Side-chain replacements in a nanobody against a bacterial polyketide cyclase

The nanobody covers a mixed surface of helices, strands and loops on a bacterial polyketide cyclase, where charged side chains lie alongside leucines, phenylalanines and a methionine. None of the binders described here has been made or assayed, and all structures and binding effects are computed predictions.

Target sequence: MSSEDTRRVVQGFLDEVRSGRDPDAAGRYLAASVAAHQLESENPRTLTRSPANYAEHVREFQRLFGDFTLRVDELLVDGDRAYARWTQFGRHLAEMDGYPPSGAPVALIDSACYRVENGKIVEYWIQADRMGLAPQLRAR

Starting nanobody sequence: EVQLVESGGGLVQPGRSLTLSCAASGFPFSIYFMGWYRQAPGKQRELVAAIDGSSTAYADSVKGRFTISRDNAKNSIYLQMNSLRPEDTALYYCAAHNDGVVFLYWGQGTQVTVSS

Predicted starting complex, target first:
């Protein structure tokens, strides 16, 4: 897998699917079964994603954060791997972690490493800046 | 308001079975990942079993003895616990997760005590 191919797949996925622009395009970028590693040291988990359940996951982000925007801050590629870091800008529109919706602007910084195989994402390792998000939910 | 309410815990002898239930509300249940966690006295909370729309996962210590299941119509998950051992004694928590953003939502827990 060339770095050019890896970049195209991961950039396209972030720009079109994870961004909320077209969640139903998930099958263009994700394999039928994707290993999604949640990197929380106190509670590490691996979840299975499909294009359909990833699309639903993005729609849930839209319920939680509204019509958010996503800015890719970094994309580094080497072979079949890509590291991405992005910032999501939305609003606090639903109960999160026990805090009732405030309507306030919230920013979330995430990073992930993606592995691409045969033109599709097959595995990723994601980290979210939960400590940065939590104080923003306390508005009020 | 998100609510996760566990039930079905109790005191049982080694080798017996229990079924735990968790009723969920306040979020779109069918698209959340659900799981059972447990915490024994003096230990950290650990994953026991997880279920998403396509697969299940189990802690090594419970494989072959415990089965997680999900009923989207009832907004509920279940944990069938067979061949219970004293080391399964713990407070069992239901949890719901929407990955990449939000901490797990937790129930209050239901106590399982396995003693001879």
């Amino acid at each position: 897998m060339s770095s050019e191919d890896t970049r195209r797949v991961v950039q396209g996925f972030l720009d079109e699917v994870r961004s909320g622009r077209d969640p139903d395009a998930a099958g263009r970028y994700l394999a039928a079964s994707v290993a999604a590693h949640q990197l929380e040291s106190e509670n590490p988990r691996t979840l299975t994603r499909s294009p359909a359940n990833y699309a639903e996951h993005v729609r849930e982000f839209q319920r939680l954060f509204g019509d958010f925007t996503l800015r890719v801050d970094e994309l580094l590629v080497d072979g079949d791997r890509a590291y991405a870091r992005w910032t999501q800008f939305g609003r606090h529109l639903a109960e999160m972690d026990g805090y009732p919706p405030s309507g306030a602007p919230v920013a979330l910084i995430d990073s992930a490493c993606y592995r691409v195989e045969n033109g599709k994402i097959v595995e990723y390792w994601i980290q979210a800046d939960r400590m940065g998000l939590a104080p923003q939910l306390r508005a009020r | 308001e998100v609510q996760l309410v566990e039930s079905g815990g109790g005191l049982v002898q080694p080798g017996r079975s229990l079924t735990l239930s968790c009723a969920a509300s306040g979020f779109p249940f069918s698209i959340y990942f659900m799981g059972w966690y447990r915490q024994a006295p003096g230990k950290q909370r650990e994953l026991v079993a997880a279920i998403d729309g396509s697969s299940t996962a189990y802690a090594d210590s419970v494989k072959g003895r415990f089965t997680i299941s999900r009923d989207n119509a009832k907004n509920s998950i279940y944990l069938q616990m067979n061949s219970l051992r004293p080391e399964d004694t713990a407070l069992y928590y239901c949890a719901a997760h929407n990955d990449g953003v939000v901490f797990l939502y937790w129930g209050q827990g239901t106590q399982v005590t396995v003693s001879s």

Numbering is sequential along each chain and follows no antibody scheme. Each mutant is built on and compared with the reference, the best design so far, which is initially the starting nanobody.

The F33E variant is kept as the new reference, with far better predicted binding. In CDR1, phenylalanine rests against target L47 and R49. Glutamate retains the leucine contact and forms a salt bridge with target R45. Charge pairing probably suits this arginine-bearing strand better than an aromatic ring does, even though CDR3 gives up some packing while binder V102 gains contact with target L133.

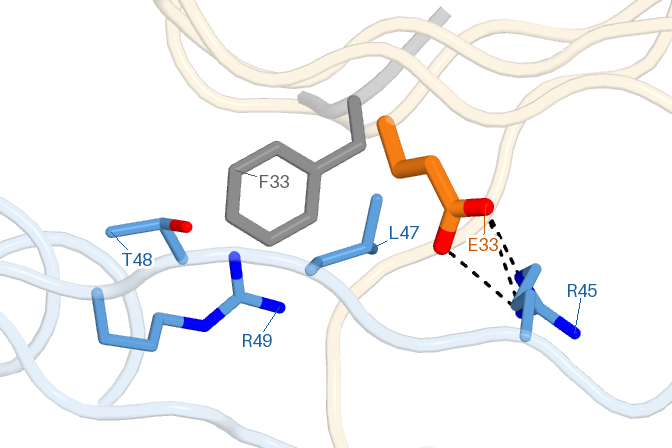
F33E with target R45, L47, T48 and R49; close-ups show the old side chain in gray, the new one in orange and target residues in blue. These views use one predicted model apiece and draw its polar contacts as dashes; some don't hold up in repeat predictions, and the text doesn't count them.

Once L104Y is introduced, the modelled interaction strengthens, and this mutant becomes the reference. The CDR3 leucine has no steady partner, whereas tyrosine lies against target E40 and hydrogen bonds to both E40 and R45. Its longer reach and its hydroxyl, which can donate and accept hydrogen bonds, plausibly account for the gain.

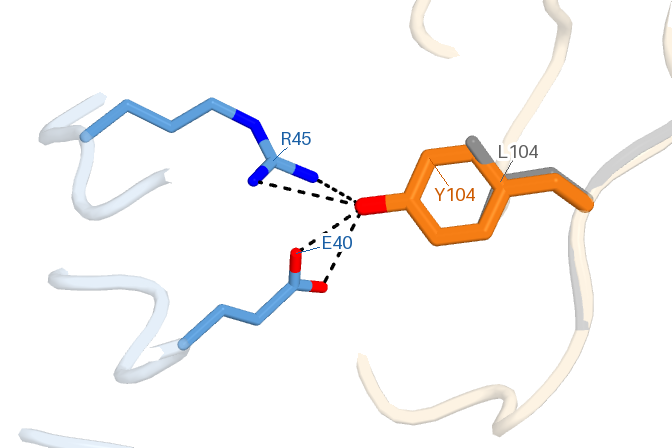
L104Y with target E40 and R45.

Y32F gives a far worse predicted binder. The CDR1 ring still touches target E60, but removing the hydroxyl eliminates the hydrogen bond to it, suggesting that this bond is an important anchor. Nearby, binder P28 and I31 lose their respective contacts with target R63 and E60.

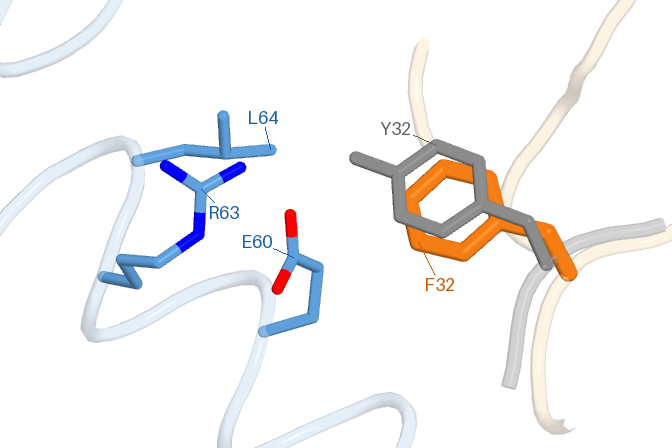
Y32F with target E60, R63 and L64.

With D52Q, the nanobody is expected to grip the target less well. In the reference, this CDR2 aspartate contacts target L47 and forms a salt bridge with R49. Glutamine preserves only the leucine contact, so a neutral polar group appears unable to stand in for the charge.

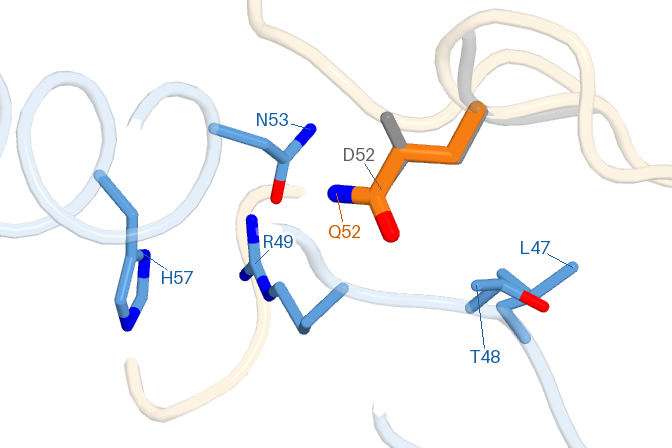
D52Q with target L47, T48, R49, N53 and H57.

The G100R variant is predicted to bind far more weakly than the reference. The CDR3 glycine only grazes target Q38, F61, D110, I126 and A128. Arginine reaches target H57 and F61 and hydrogen bonds to Y54, but brings its positive charge close to target R18 and R49. Repulsion probably contributes to the loss, as may the separation of binder N98 from target H57 and E60.

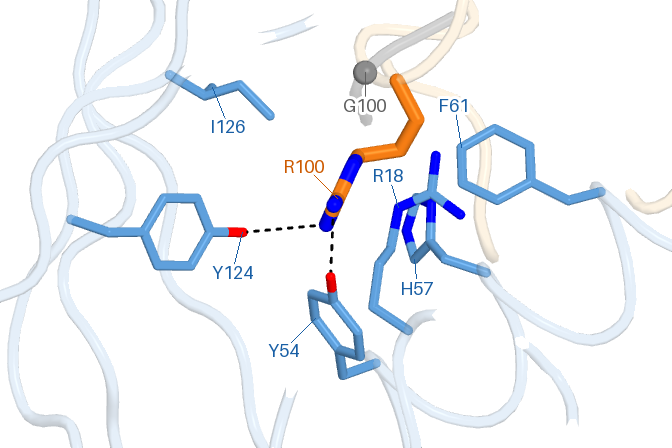
G100R with target R18, Y54, H57, F61, Y124 and I126.

The F103W variant is dropped because its computed binding is worse. This CDR3 phenylalanine sits among target L64, M96, D97 and L133, and tryptophan keeps them all while adding F65. The contacts do not explain the decline.

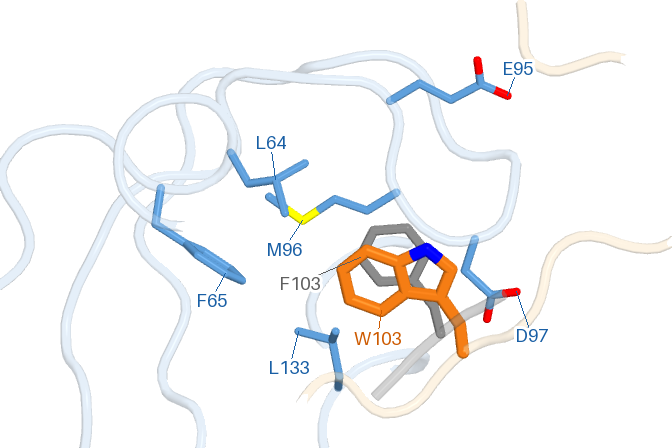
F103W with target L64, F65, E95, M96, D97 and L133.

Once I31L is introduced, the predicted interaction weakens. Isoleucine in CDR1 lies across target E56 and E60, while leucine keeps E56, loses E60 and makes a backbone hydrogen bond to target H57. Binder S55 and N98 also lose packing, so the altered branching may unsettle neighbouring loops in this reference.

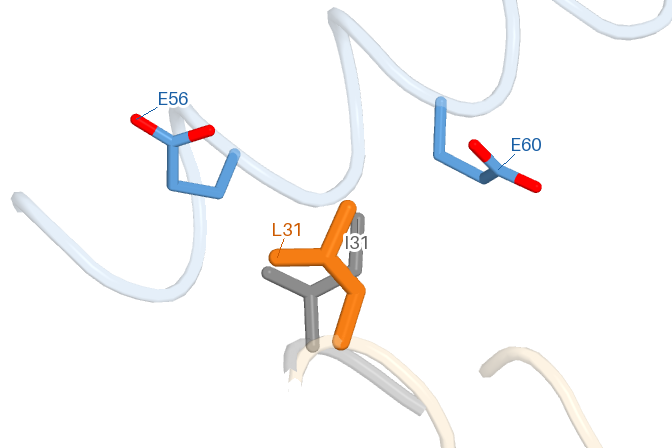
I31L with target E56 and E60.

D52A yields a much poorer binder in the prediction. Alanine still touches target L47 but cannot pair with R49, and binder S55 loses its hydrogen bond and packing with target T48. This wider loosening of CDR2 may explain why alanine costs more than glutamine.

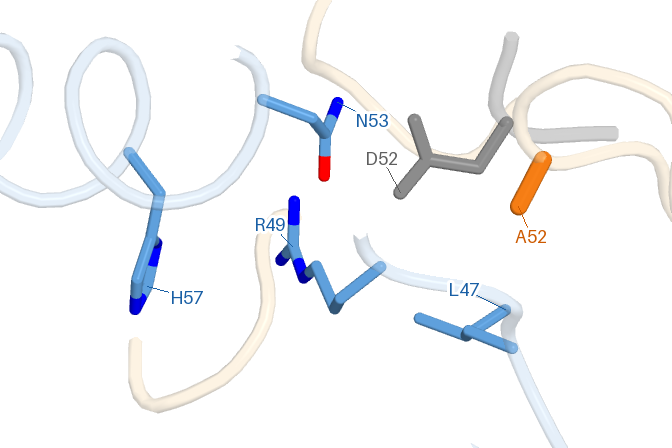
D52A with target L47, R49, N53 and H57.

With N98L, the modelled grip on the target improves, and the replacement is carried forward. The CDR3 asparagine touches target H57 and E60 and hydrogen bonds to the histidine. Leucine gives up that bond, stays against both residues and reaches target F61, while binder D99 trades packing against target H57 for Q38. Nonpolar contact with the phenylalanine seems to outweigh the lost bond.

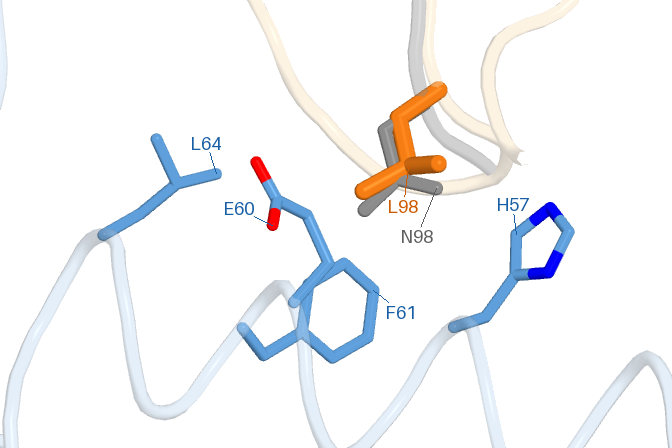
N98L with target H57, E60, F61 and L64.

The V102P variant is expected to bind more strongly than the reference and takes its place. Both residues contact target R130 and L133, but proline exchanges target A128 for L108. Its ring may fit this nonpolar patch better, or may restrain CDR3 in a shape suited to binding.

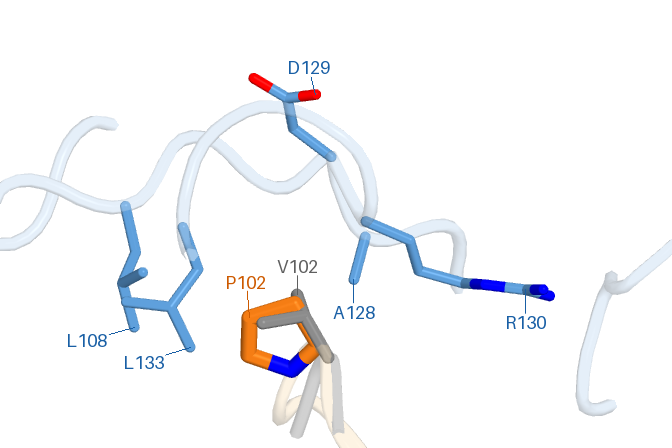
V102P with target L108, A128, D129, R130 and L133.

The F103N variant is set aside, with weaker predicted binding. Asparagine remains against target M96 and L133 but loses L64, and binder V2, P28 and Y37 also shed contacts. A small polar amide is probably a poor match for these hydrophobic neighbours.

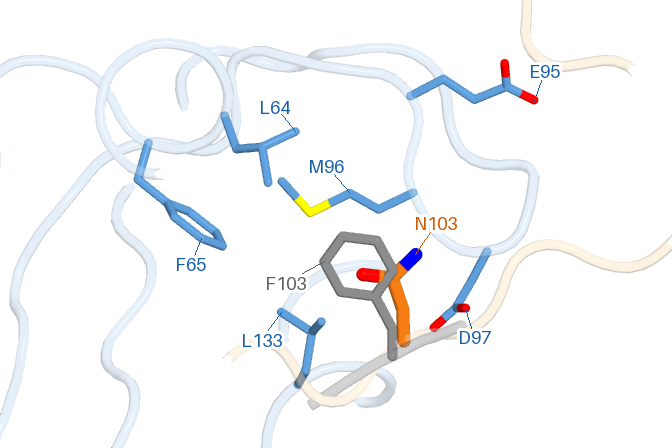
F103N with target L64, F65, E95, M96, D97 and L133.

Once G100L is introduced, the computed interaction weakens. Where glycine makes only glancing contact, leucine presses against target R18, F61, W86, D110 and I126. However, binder D99 loses its hydrogen bond and packing with target Q38, and binder F103 leaves target L64. Filling this space appears to come at the expense of the surrounding loop.

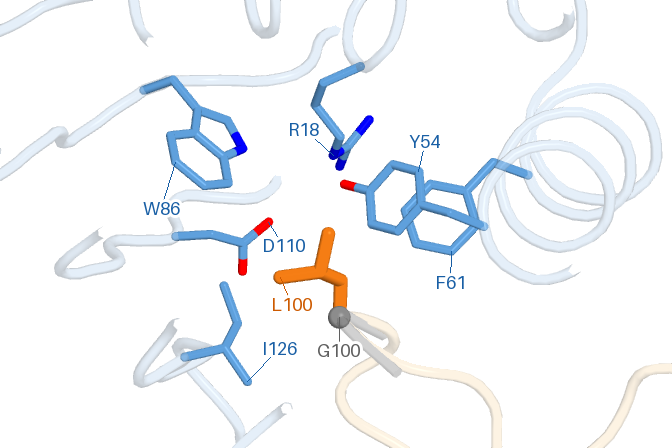
G100L with target R18, Y54, F61, W86, D110 and I126.

G100K makes a worse predicted binder. Lysine lies along target Y54, F61 and I126 and hydrogen bonds to Y124, but carries a like charge toward target R49. Binder D99 also loses packing against target Q38 and Y124. Since uncharged leucine is unfavorable too, bulk or the loss of glycine's backbone freedom is the likelier shared problem.

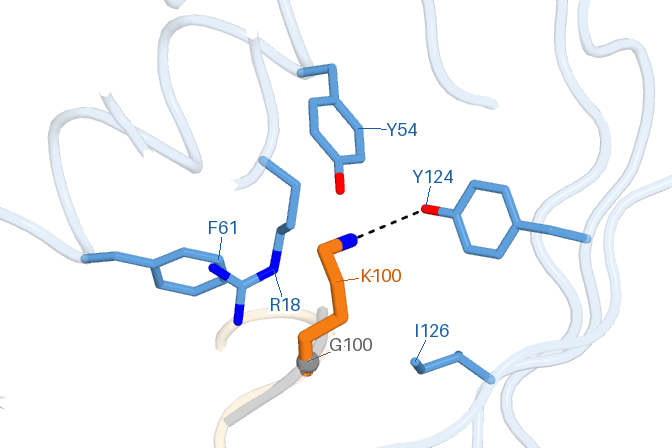
G100K with target R18, Y54, F61, Y124 and I126.

With E33D, the nanobody is predicted to hold the target less firmly. The shorter acid keeps its contact with target L47 but leaves R45 and forms a salt bridge with R49 instead. Reach seems to matter as well as charge, perhaps because target R49 already has partners in binder D52 and D99.

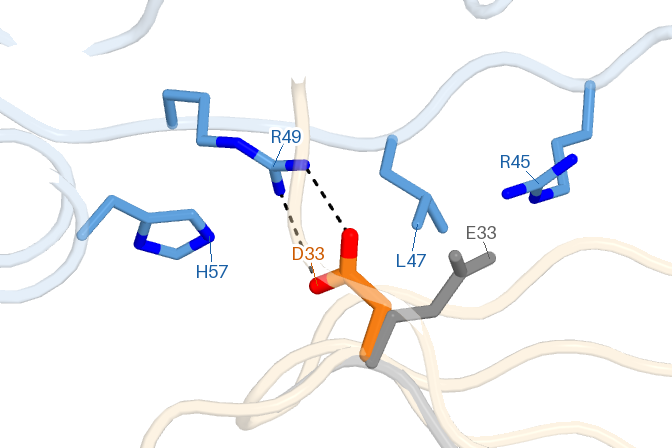
E33D with target R45, L47, R49 and H57.

The I31L variant, now made in a background containing N98L/V102P, is expected to bind about on par with the reference, which stays unchanged. This time leucine retains both target E56 and E60 and adds H57, although binder P28, L47 and S55 lose contacts elsewhere. The effect of this replacement apparently depends on the surrounding sequence.

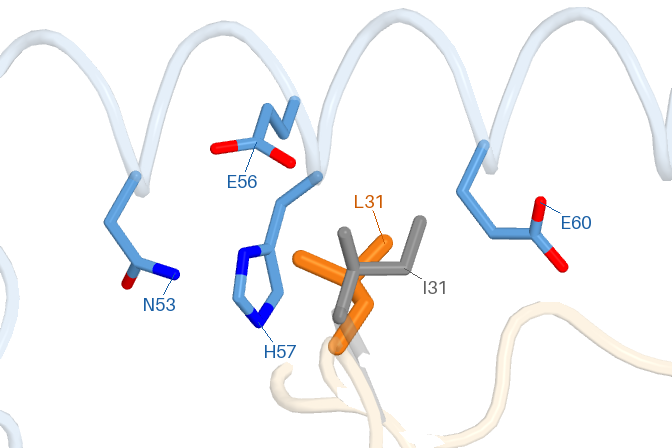
I31L with target N53, E56, H57 and E60.

The V101L variant brings no clear gain or loss in predicted binding and is not retained. The CDR3 valine touches target F61, and leucine extends to L64 and F65 as well. Meanwhile binder F103 loses target L64 and binder P102 loses target R130, so packing may simply be redistributed.

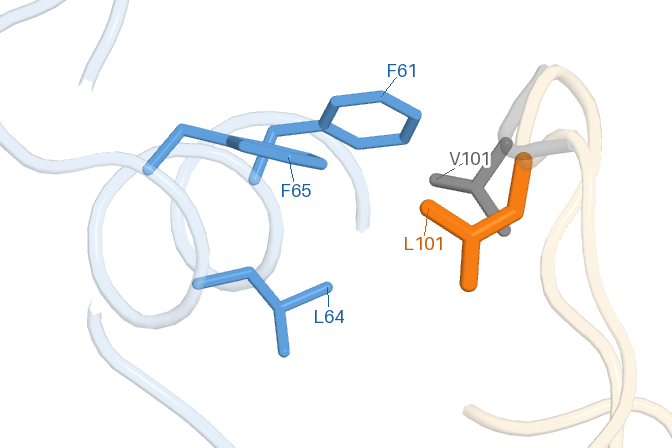
V101L with target F61, L64 and F65.

The best design overall carries F33E/N98L/V102P/L104Y. It is predicted to bind far better than the starting nanobody, and its interface is modelled with confidence.

Final nanobody sequence: EVQLVESGGGLVQPGRSLTLSCAASGFPFSIYEMGWYRQAPGKQRELVAAIDGSSTAYADSVKGRFTISRDNAKNSIYLQMNSLRPEDTALYYCAAHLDGVPFYYWGQGTQVTVSS

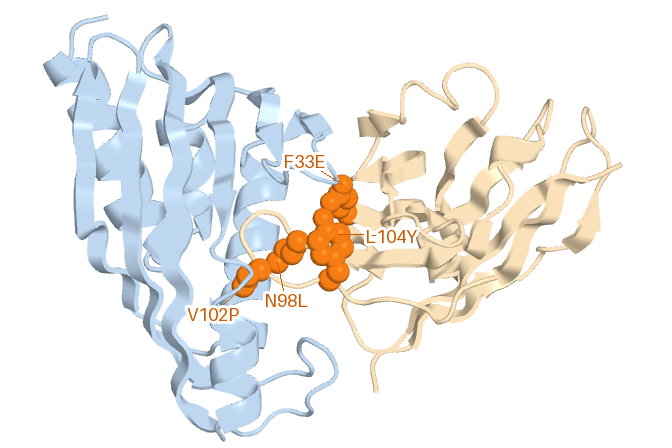
The whole final complex, with the target in pale blue, the binder in pale orange and the side chains that differ from the start as orange spheres.

Against the charged parts of this target, the predictions favor well-placed acids and tyrosine hydroxyls. Binder E33 and D52 pair with target R45 and R49, respectively, binder Y32 hydrogen bonds to target E60, and binder Y104 links target E40 and R45. Binder D99, which is not varied here, also engages target Q38, R49 and Y124. Against the hydrophobic parts, the predictions favor nonpolar CDR3 side chains: leucine at 98 and valine or leucine at 101 beside target F61, proline at 102 beside target L108 and L133, and phenylalanine at 103 among target L64, M96 and L133. Isoleucine is the safer choice at binder position 31. The changes to avoid, by the same predictions, are removing the hydroxyl at binder position 32, shortening the acid at 33, neutralizing 52, placing tryptophan or asparagine at 103, and replacing the glycine at 100 with a bulky or positively charged residue.